Scientist: The starting design is a nanobody against a PIN family toxin, the toxin component of a toxin-antitoxin system from Lautropia.

The target is MKLLLDTQVMKAWLTGATDRLSAETIALLQDPQNERYYSTASIWELSLKEGMGASNVKLNPHQVVTELKEQGFIELSLRAATLWRAFRLSSRIQRDPFDRLLLAQAQQKGLKLLTVDPQMLQHELPEVLAA

The starting nanobody is QVQLVESGGGLVQAGGSLRLSCGASGTGFRTILTGWYRQASGKQRELVASIIRLGETDYADSVKGRFTISRDNAKNTVYLQMNSLKPEDTAVYYCKAKILIGRIRSDYWGQGTQVTVSS

Computed backbone of the complex, before any changes:
Amino acid sequence: MKLLLDTQVMKAWLTGATDRLSAETIALLQDPQNERYYSTASIWELSLKEGMGASNVKLNPHQVVTELKEQGFIELSLRAATLWRAFRLSSRIQRDPFDRLLLAQAQQKGLKLLTVDPQMLQHELPEVLAA
Amino acid sequence: QVQLVESGGGLVQAGGSLRLSCGASGTGFRTILTGWYRQASGKQRELVASIIRLGETDYADSVKGRFTISRDNAKNTVYLQMNSLKPEDTAVYYCKAKILIGRIRSDYWGQGTQVTVSS
Repeated sequence: MKLLLDTQVMKAWLTGATDRLSAETIALLQDPQNERYYSTASIWELSLKEGMGASNVKLNPHQVVTELKEQGFIELSLRAATLWRAFRLSSRIQRDPFDRLLLAQAQQKGLKLLTVDPQMLQHELPEVLAA
Repeated sequence: QVQLVESGGGLVQAGGSLRLSCGASGTGFRTILTGWYRQASGKQRELVASIIRLGETDYADSVKGRFTISRDNAKNTVYLQMNSLKPEDTAVYYCKAKILIGRIRSDYWGQGTQVTVSS
């Protein structure tokens, strides 16, 4: 399986707050047959929230990228085609610009987006997995 | 195999200081989160302080300003500096770590070290 972490799942995994993740999600992330991805959209979201002082857990984005790469996660960059796909998504599915980018990347690259967001999950999209 | 070994406990007078160490032995692992817990006689085990690999620390309210958790990555060791000790700090102190070996995360506990604070 090709797994893309949303920003909150990424933070929970990296901080050890795995009580916020299902046992099924932990098993997926531990399975060596699965490819694990993170998006530069999530890194940008983290950078903005750290700069605005909005996060209870303060993570340095540079250290987050270093740690993700050392754990073997694959980076996804944003492309213009991804931005266009995100722009076309219905606002009924998601309005958050970072989550729209993540969903667009998952659709475009054939990935499964792991999320805890009820707004994203309620639509039962085939590319979205409950974390 | 990873083992956690606590050291630095002992008997100290109120107002004194102790430094606990939690050493992780072995190779090929990454420590994600280390916590110090304590259990006083007849009470439930409680979290005292924690530190994640990415640097963030957290403390129980009862020890804020008196205890400091820190990490030495080169030695795979986490320290708990305990200052201004009180008799109510008397407990067995345990370290717990969430550790990655490859992709597998597991929780490990040390055997505990006794801290006794006399009045």

Numbering is sequential along each chain, with no antibody scheme. How does it sit?

Colleague: All three binding loops take part. Arg30 in CDR1 and Arg53 in CDR2 form salt bridges with the target's helical Glu67, and Arg30 also pairs with Glu70. In CDR2, Ile52 meets the target's Thr15, and Leu54 lies against its Leu59, Gln63 and Glu67. CDR3 reaches from the target's Gln71 to its Trp13 and the stretch from Gln30 to Arg36. These structures, and the effect of every swap, are computed predictions, not measurements.

Scientist: What happens with I52Y and E56W in CDR2?

Colleague: Binding is predicted to be severely impaired. Ile52 touches the target's Thr15, while Glu56 only grazes its Asn56 and Lys58. The mutant has no reliable pose, so crowding by the two large rings is only a guess.

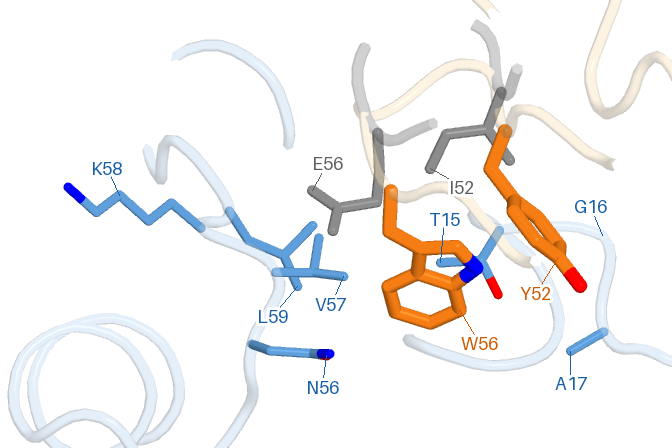
E56W and I52Y near the target's Thr15, Asn56 and Lys58, with old side chains gray, new ones orange and target residues blue. These views use one predicted model apiece and draw its polar contacts as dashes; the description keeps to bonds found in a majority of the models.

Scientist: And I52Y with L100V and R103M in CDR3?

Colleague: This is also expected to be a far weaker binder, with no dependable pose. Valine shortens the side chain meeting the target's Gln71. Methionine cannot reproduce Arg103's hydrogen bonds to the target backbone at Asp31 and Asn34. Both mutants share Tyr52, but neither isolates it.

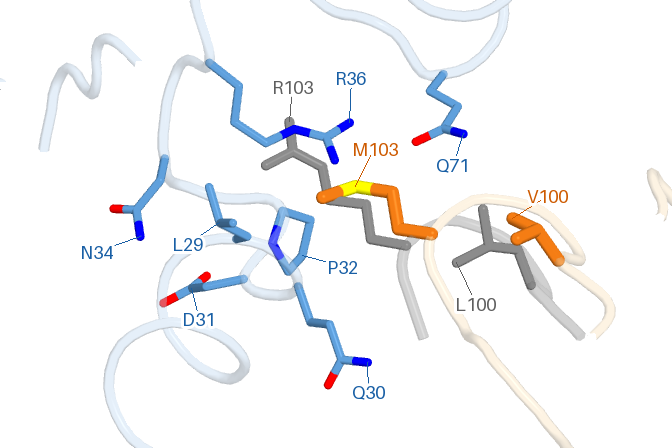
R103M and L100V with the target's Asp31, Asn34 and Gln71.

Scientist: What about R30K, L54F and R105H?

Colleague: The modelled interface improves greatly, and this mutant becomes the reference. Lys30 keeps both salt bridges. Phe54 adds the target's Leu14 and Val64 to leucine's contacts, a natural hydrophobic match. His105 retains the contacts with the target's Trp13 and Thr18 but loses a backbone hydrogen bond to its Gln30. The binder's Ile32 now meets Thr15. The credit cannot be divided from this comparison.

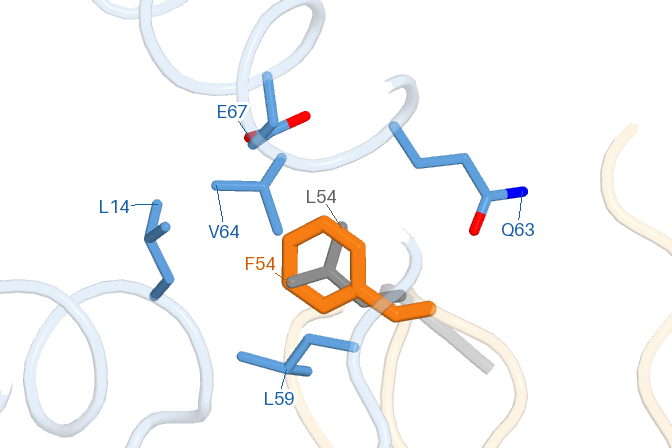
L54F among the target's Leu14, Leu59, Gln63, Val64 and Glu67.

Scientist: How do F54G and L100Q fare?

Colleague: They are predicted to be very damaging, and no pose is convincing. Glycine removes the whole ring from the target's Leu14, Leu59 and Val64, while glutamine puts a polar group where leucine meets its Gln71. Either could contribute.

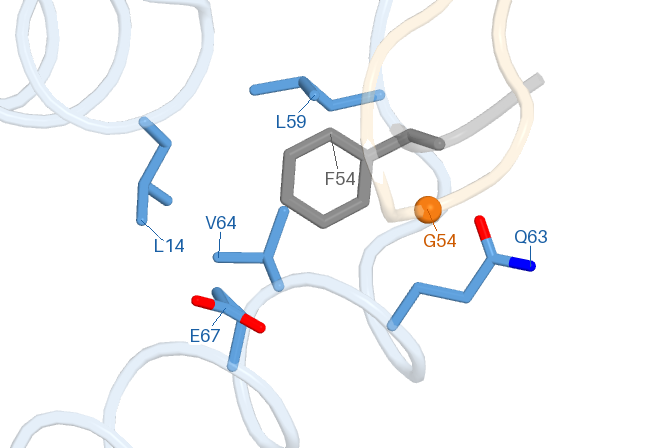
F54G beside the target's Leu14, Leu59 and Val64.

Scientist: And F54Y alone?

Colleague: The calculation disfavors it. Tyrosine keeps the contacts with the target's Gln63 and Glu67 but loses Leu14, Leu59 and Val64. Its hydroxyl probably fits poorly in that greasy patch, displacing the ring.

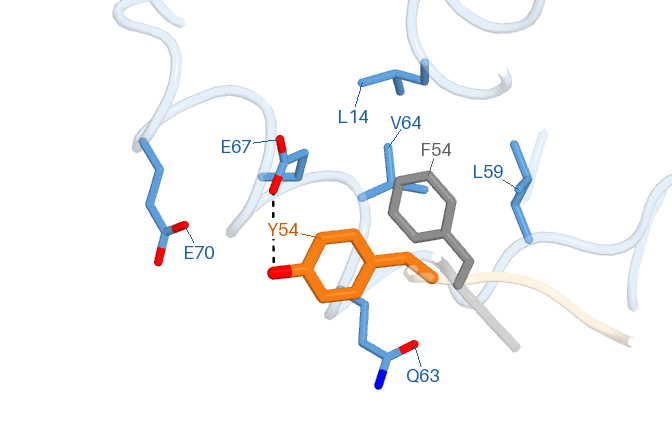
F54Y near the target's Leu14, Leu59, Gln63, Val64 and Glu67.

Scientist: What do R53S, L100R and I104L do?

Colleague: Together they are predicted to impair binding. Ser53 gives up the salt bridge to the target's Glu67, and Leu104 meets its Gln30 as isoleucine does. Arg100 gains bridges to Glu67 and Glu70, but Lys30 loses both, suggesting the two binder residues compete. Phe54 also slips off the target's Val64.

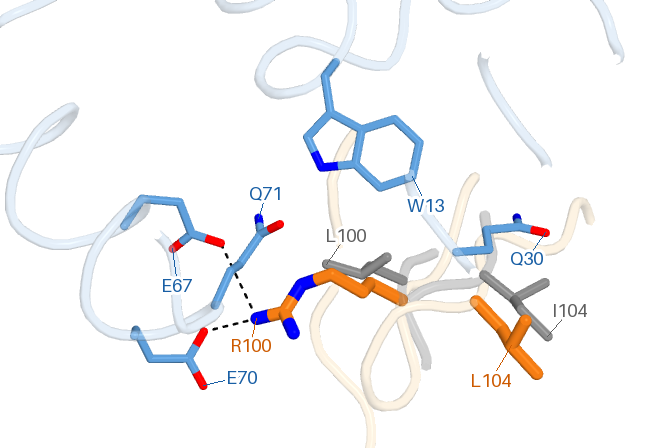
L100R and I104L with the target's Gln30, Glu67, Glu70 and Gln71.

Scientist: What about G102N in CDR3?

Colleague: It is predicted to be tolerated, leaving the reference in place. Neither residue makes a lasting contact with the target, which may be why the swap matters so little.

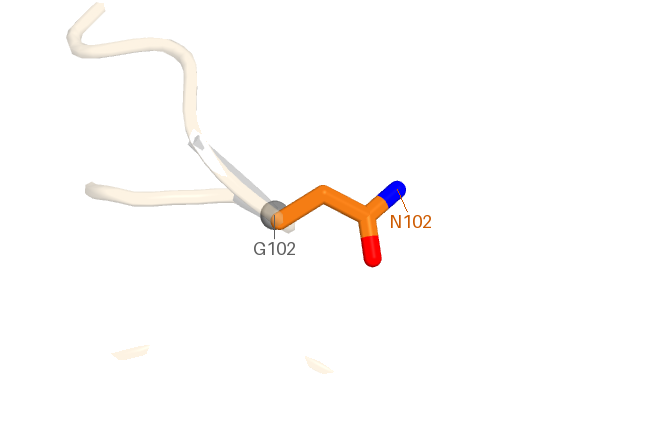
G102N, with no target residue close enough to draw.

Scientist: And I32N, R53I and R103K?

Colleague: The modelled interface deteriorates sharply. Asn32 trades packing against the target's Thr15 for a hydrogen bond to its Leu14 backbone, and Ile53 merely brushes Glu67. Lys103 keeps the charge and bonds to the target's Gln30, but loses arginine's bonds to Asp31 and Asn34, while Ile104 leaves Gln30. Arginine's branched tip may matter more than its charge, though these effects are entangled.

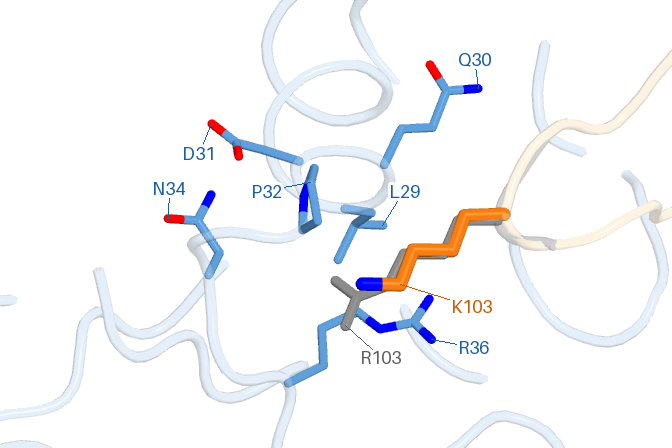
R103K beside the target's Gln30, Asp31, Asn34 and Arg36.

Scientist: How about F54M, L100F and I104F?

Colleague: That mutant is expected to be a much weaker binder. Met54 keeps all the ring's partners except the target's Glu67, and the new phenylalanines still meet its Gln71 and Gln30. However, the binder's His105 loses its hydrogen bond to Trp13 and its contact with Thr18, so the added bulk may shift CDR3.

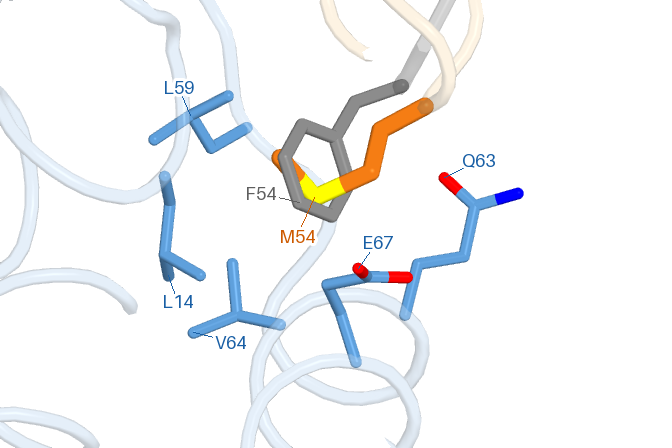
F54M among the target's Leu14, Leu59, Val64 and Glu67.

Scientist: What if F54L restores the original leucine?

Colleague: Predicted binding is essentially unchanged, and the reference keeps Phe54. Leucine loses the target's Leu14 and Val64 but holds Leu59, Gln63 and Glu67. So the ring's extra contacts seem dispensable here, and the earlier gain probably owes more to R30K, R105H or both.

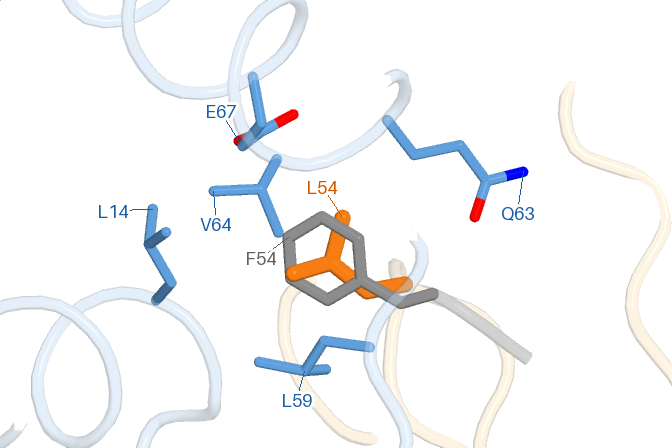
F54L with the target's Leu14, Leu59, Gln63, Val64 and Glu67.

Scientist: And I32V, I52A and I104F?

Colleague: The combination is disfavored by the calculation. Val32 still meets the target's Thr15, Phe104 still meets its Gln30, and Arg53 adds packing against Glu67. The visible loss is at Ala52, apparently too short to reach Thr15, although that swap is not isolated.

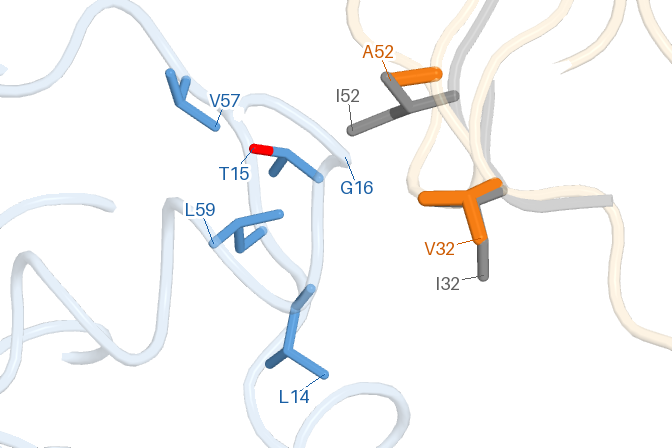
I32V and I52A around the target's Thr15.

Scientist: What comes of I52N and R53L?

Colleague: The pair is predicted to be advantageous and is carried into the new reference. Asn52 keeps the contact with the target's Thr15, and Leu53 packs against Glu67 in place of a salt bridge. Phe54 now reaches Thr15 too, and the binder's Glu56 meets the target's Leu59, despite nearing the like charge of its Glu50. Closer CDR2 packing may outweigh the lost bridge.

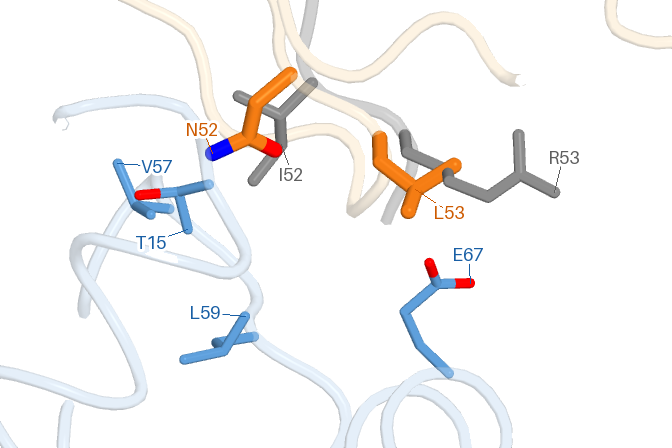
I52N and R53L near the target's Thr15, Leu59 and Glu67.

Scientist: What about I32F, R103Y and I104L?

Colleague: Predicted binding suffers badly. Phe32 leaves the target's Thr15 for Leu14, Glu67 and Gln71, while Phe54 loses Glu67. Tyr103 covers the same target residues as arginine without its hydrogen bonds, and Leu104 stays on Gln30. New contacts from the binder's Leu33 and His105 apparently cannot compensate.

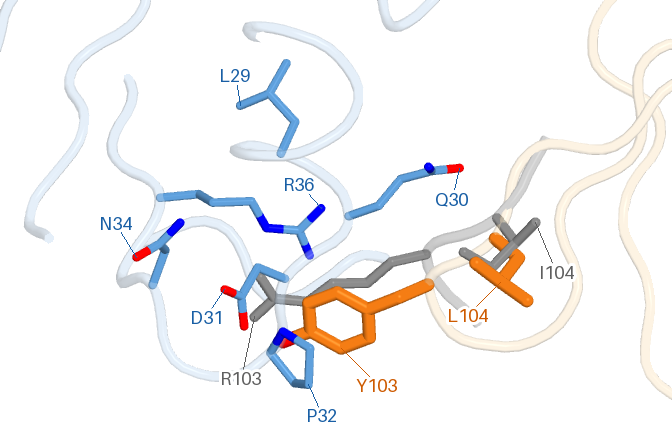
R103Y and I104L along the target's Gln30, Asp31, Pro32, Asn34 and Arg36.

Scientist: And I32Y with N52Q?

Colleague: A far weaker binder is expected. Tyr32 leaves the target's Thr15 and hydrogen-bonds to its Glu67, against which Lys30 no longer packs. Gln52 still touches Thr15, but the binder's Glu56 loses the target's Leu59. A ring at position 32 may intrude on its neighbors.

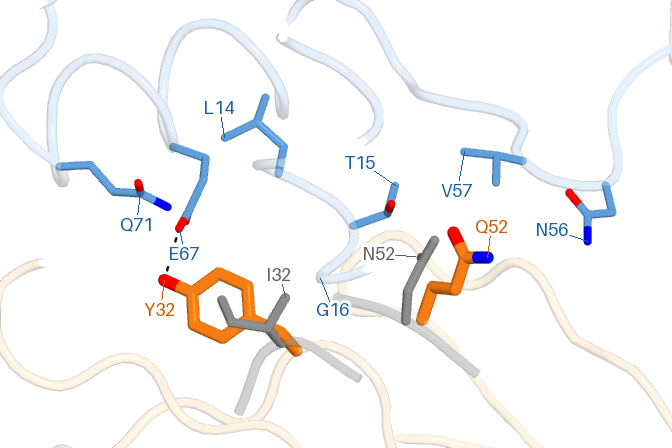
I32Y and N52Q with the target's Thr15 and Glu67.

Scientist: How do L33M, L100R and I104S compare?

Colleague: The modelled interface deteriorates. Met33, like leucine, only skims the target's Thr15 and Gly16, and Ser104 nearly loses its Gln30. Arg100 forms a bridge to Glu67 while Lys30 loses its packing there, again hinting at competition.

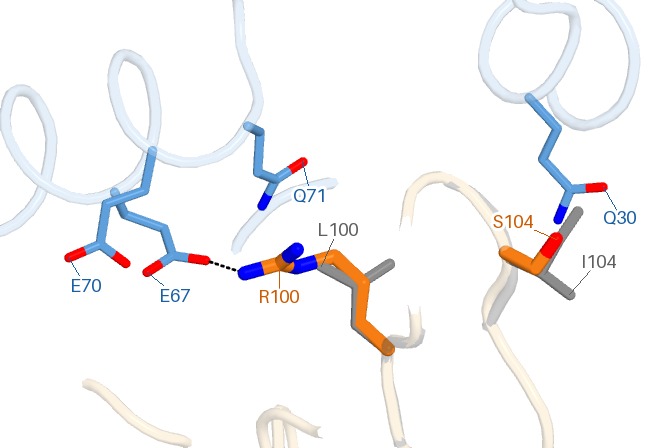
L100R and I104S near the target's Gln30, Glu67 and Gln71.

Scientist: What does N52Q do by itself?

Colleague: It is predicted to impair binding. Gln52 has no stable contact with the target's Thr15, Phe54 loses that residue too, and the binder's Glu56 leaves Leu59. The amide is the same, so the extra length probably unsettles CDR2.

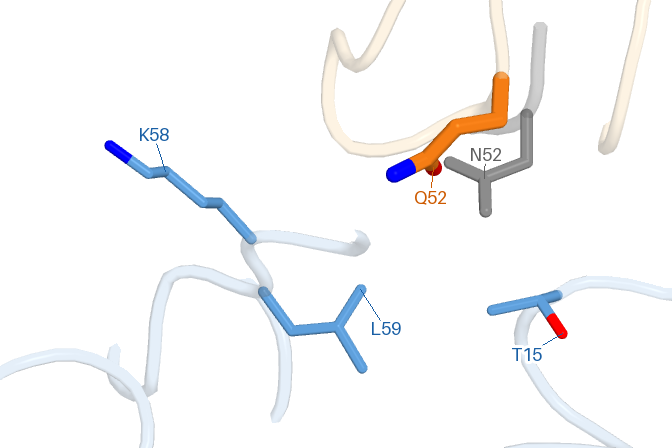
N52Q beside the target's Thr15, Lys58 and Leu59.

Scientist: And I104V?

Colleague: The calculation is about neutral, so Ile104 stays. Valine still rests against the target's Gln30, suggesting that a smaller branched side chain suffices.

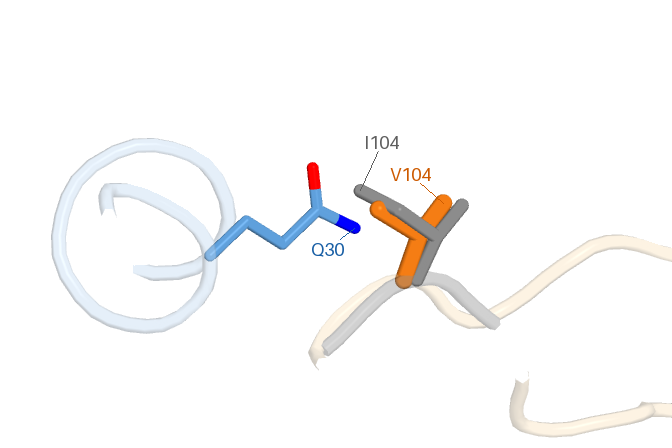
I104V against the target's Gln30.

Scientist: What about H105Q?

Colleague: It is predicted to improve binding and becomes the reference. By this point His105 only packs against the target's Trp13. Gln105 keeps that contact, hydrogen-bonds to the Trp13 backbone, and bonds through its own backbone to the target's Gln30. The flexible amide may align better than the ring. The binder's Lys98 also gains a hydrogen bond to Thr18, Leu33 meets Gly16, and Glu56 is no longer near the target's Glu50.

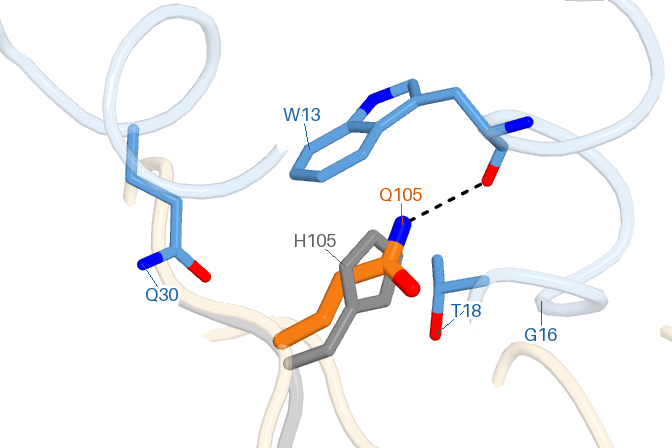
H105Q with the target's Trp13, Gly16, Thr18 and Gln30.

Scientist: Which design comes out best overall?

Colleague: That one, which differs from the start by R30K, I52N, R53L, L54F and R105Q. It has a confidently modelled interface and is expected to be a far stronger binder than the starting design.

Its sequence is QVQLVESGGGLVQAGGSLRLSCGASGTGFKTILTGWYRQASGKQRELVASINLFGETDYADSVKGRFTISRDNAKNTVYLQMNSLKPEDTAVYYCKAKILIGRIQSDYWGQGTQVTVSS

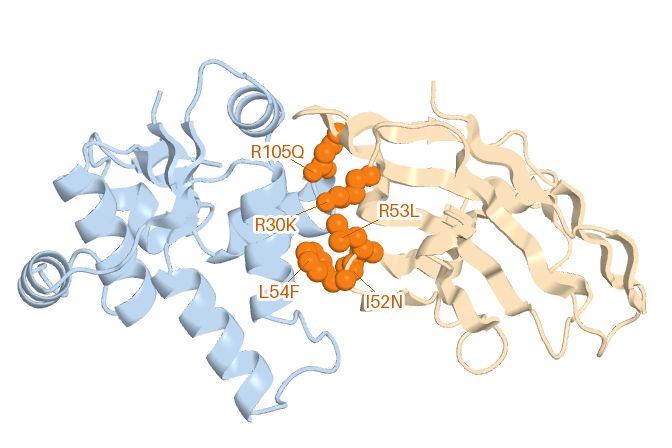
The final complex, with the target pale blue, the binder pale orange and side chains that differ from the start as orange spheres.

Scientist: So what does this target want from a binder?

Colleague: In CDR1 and CDR2, the predictions favor lysine at 30, paired with the target's Glu67 and Glu70, and isoleucine at 32 against its Thr15. They favor asparagine over the longer glutamine at 52, alongside leucine at 53. Position 54 suits a hydrophobic side chain, phenylalanine or leucine, against the target's Leu59 and its neighbors, and tyrosine is disfavored there.

In CDR3, they favor leucine at 100 against the target's Gln71, arginine at 103 bonding to its backbone, isoleucine or valine at 104 against its Gln30, and glutamine at 105 bonding to its Trp13.

The things to avoid are rings at 32 or 52, glycine at 54, a competing arginine at 100 and replacing Arg103. Those warnings are less certain, because each comes from mutants with several swaps.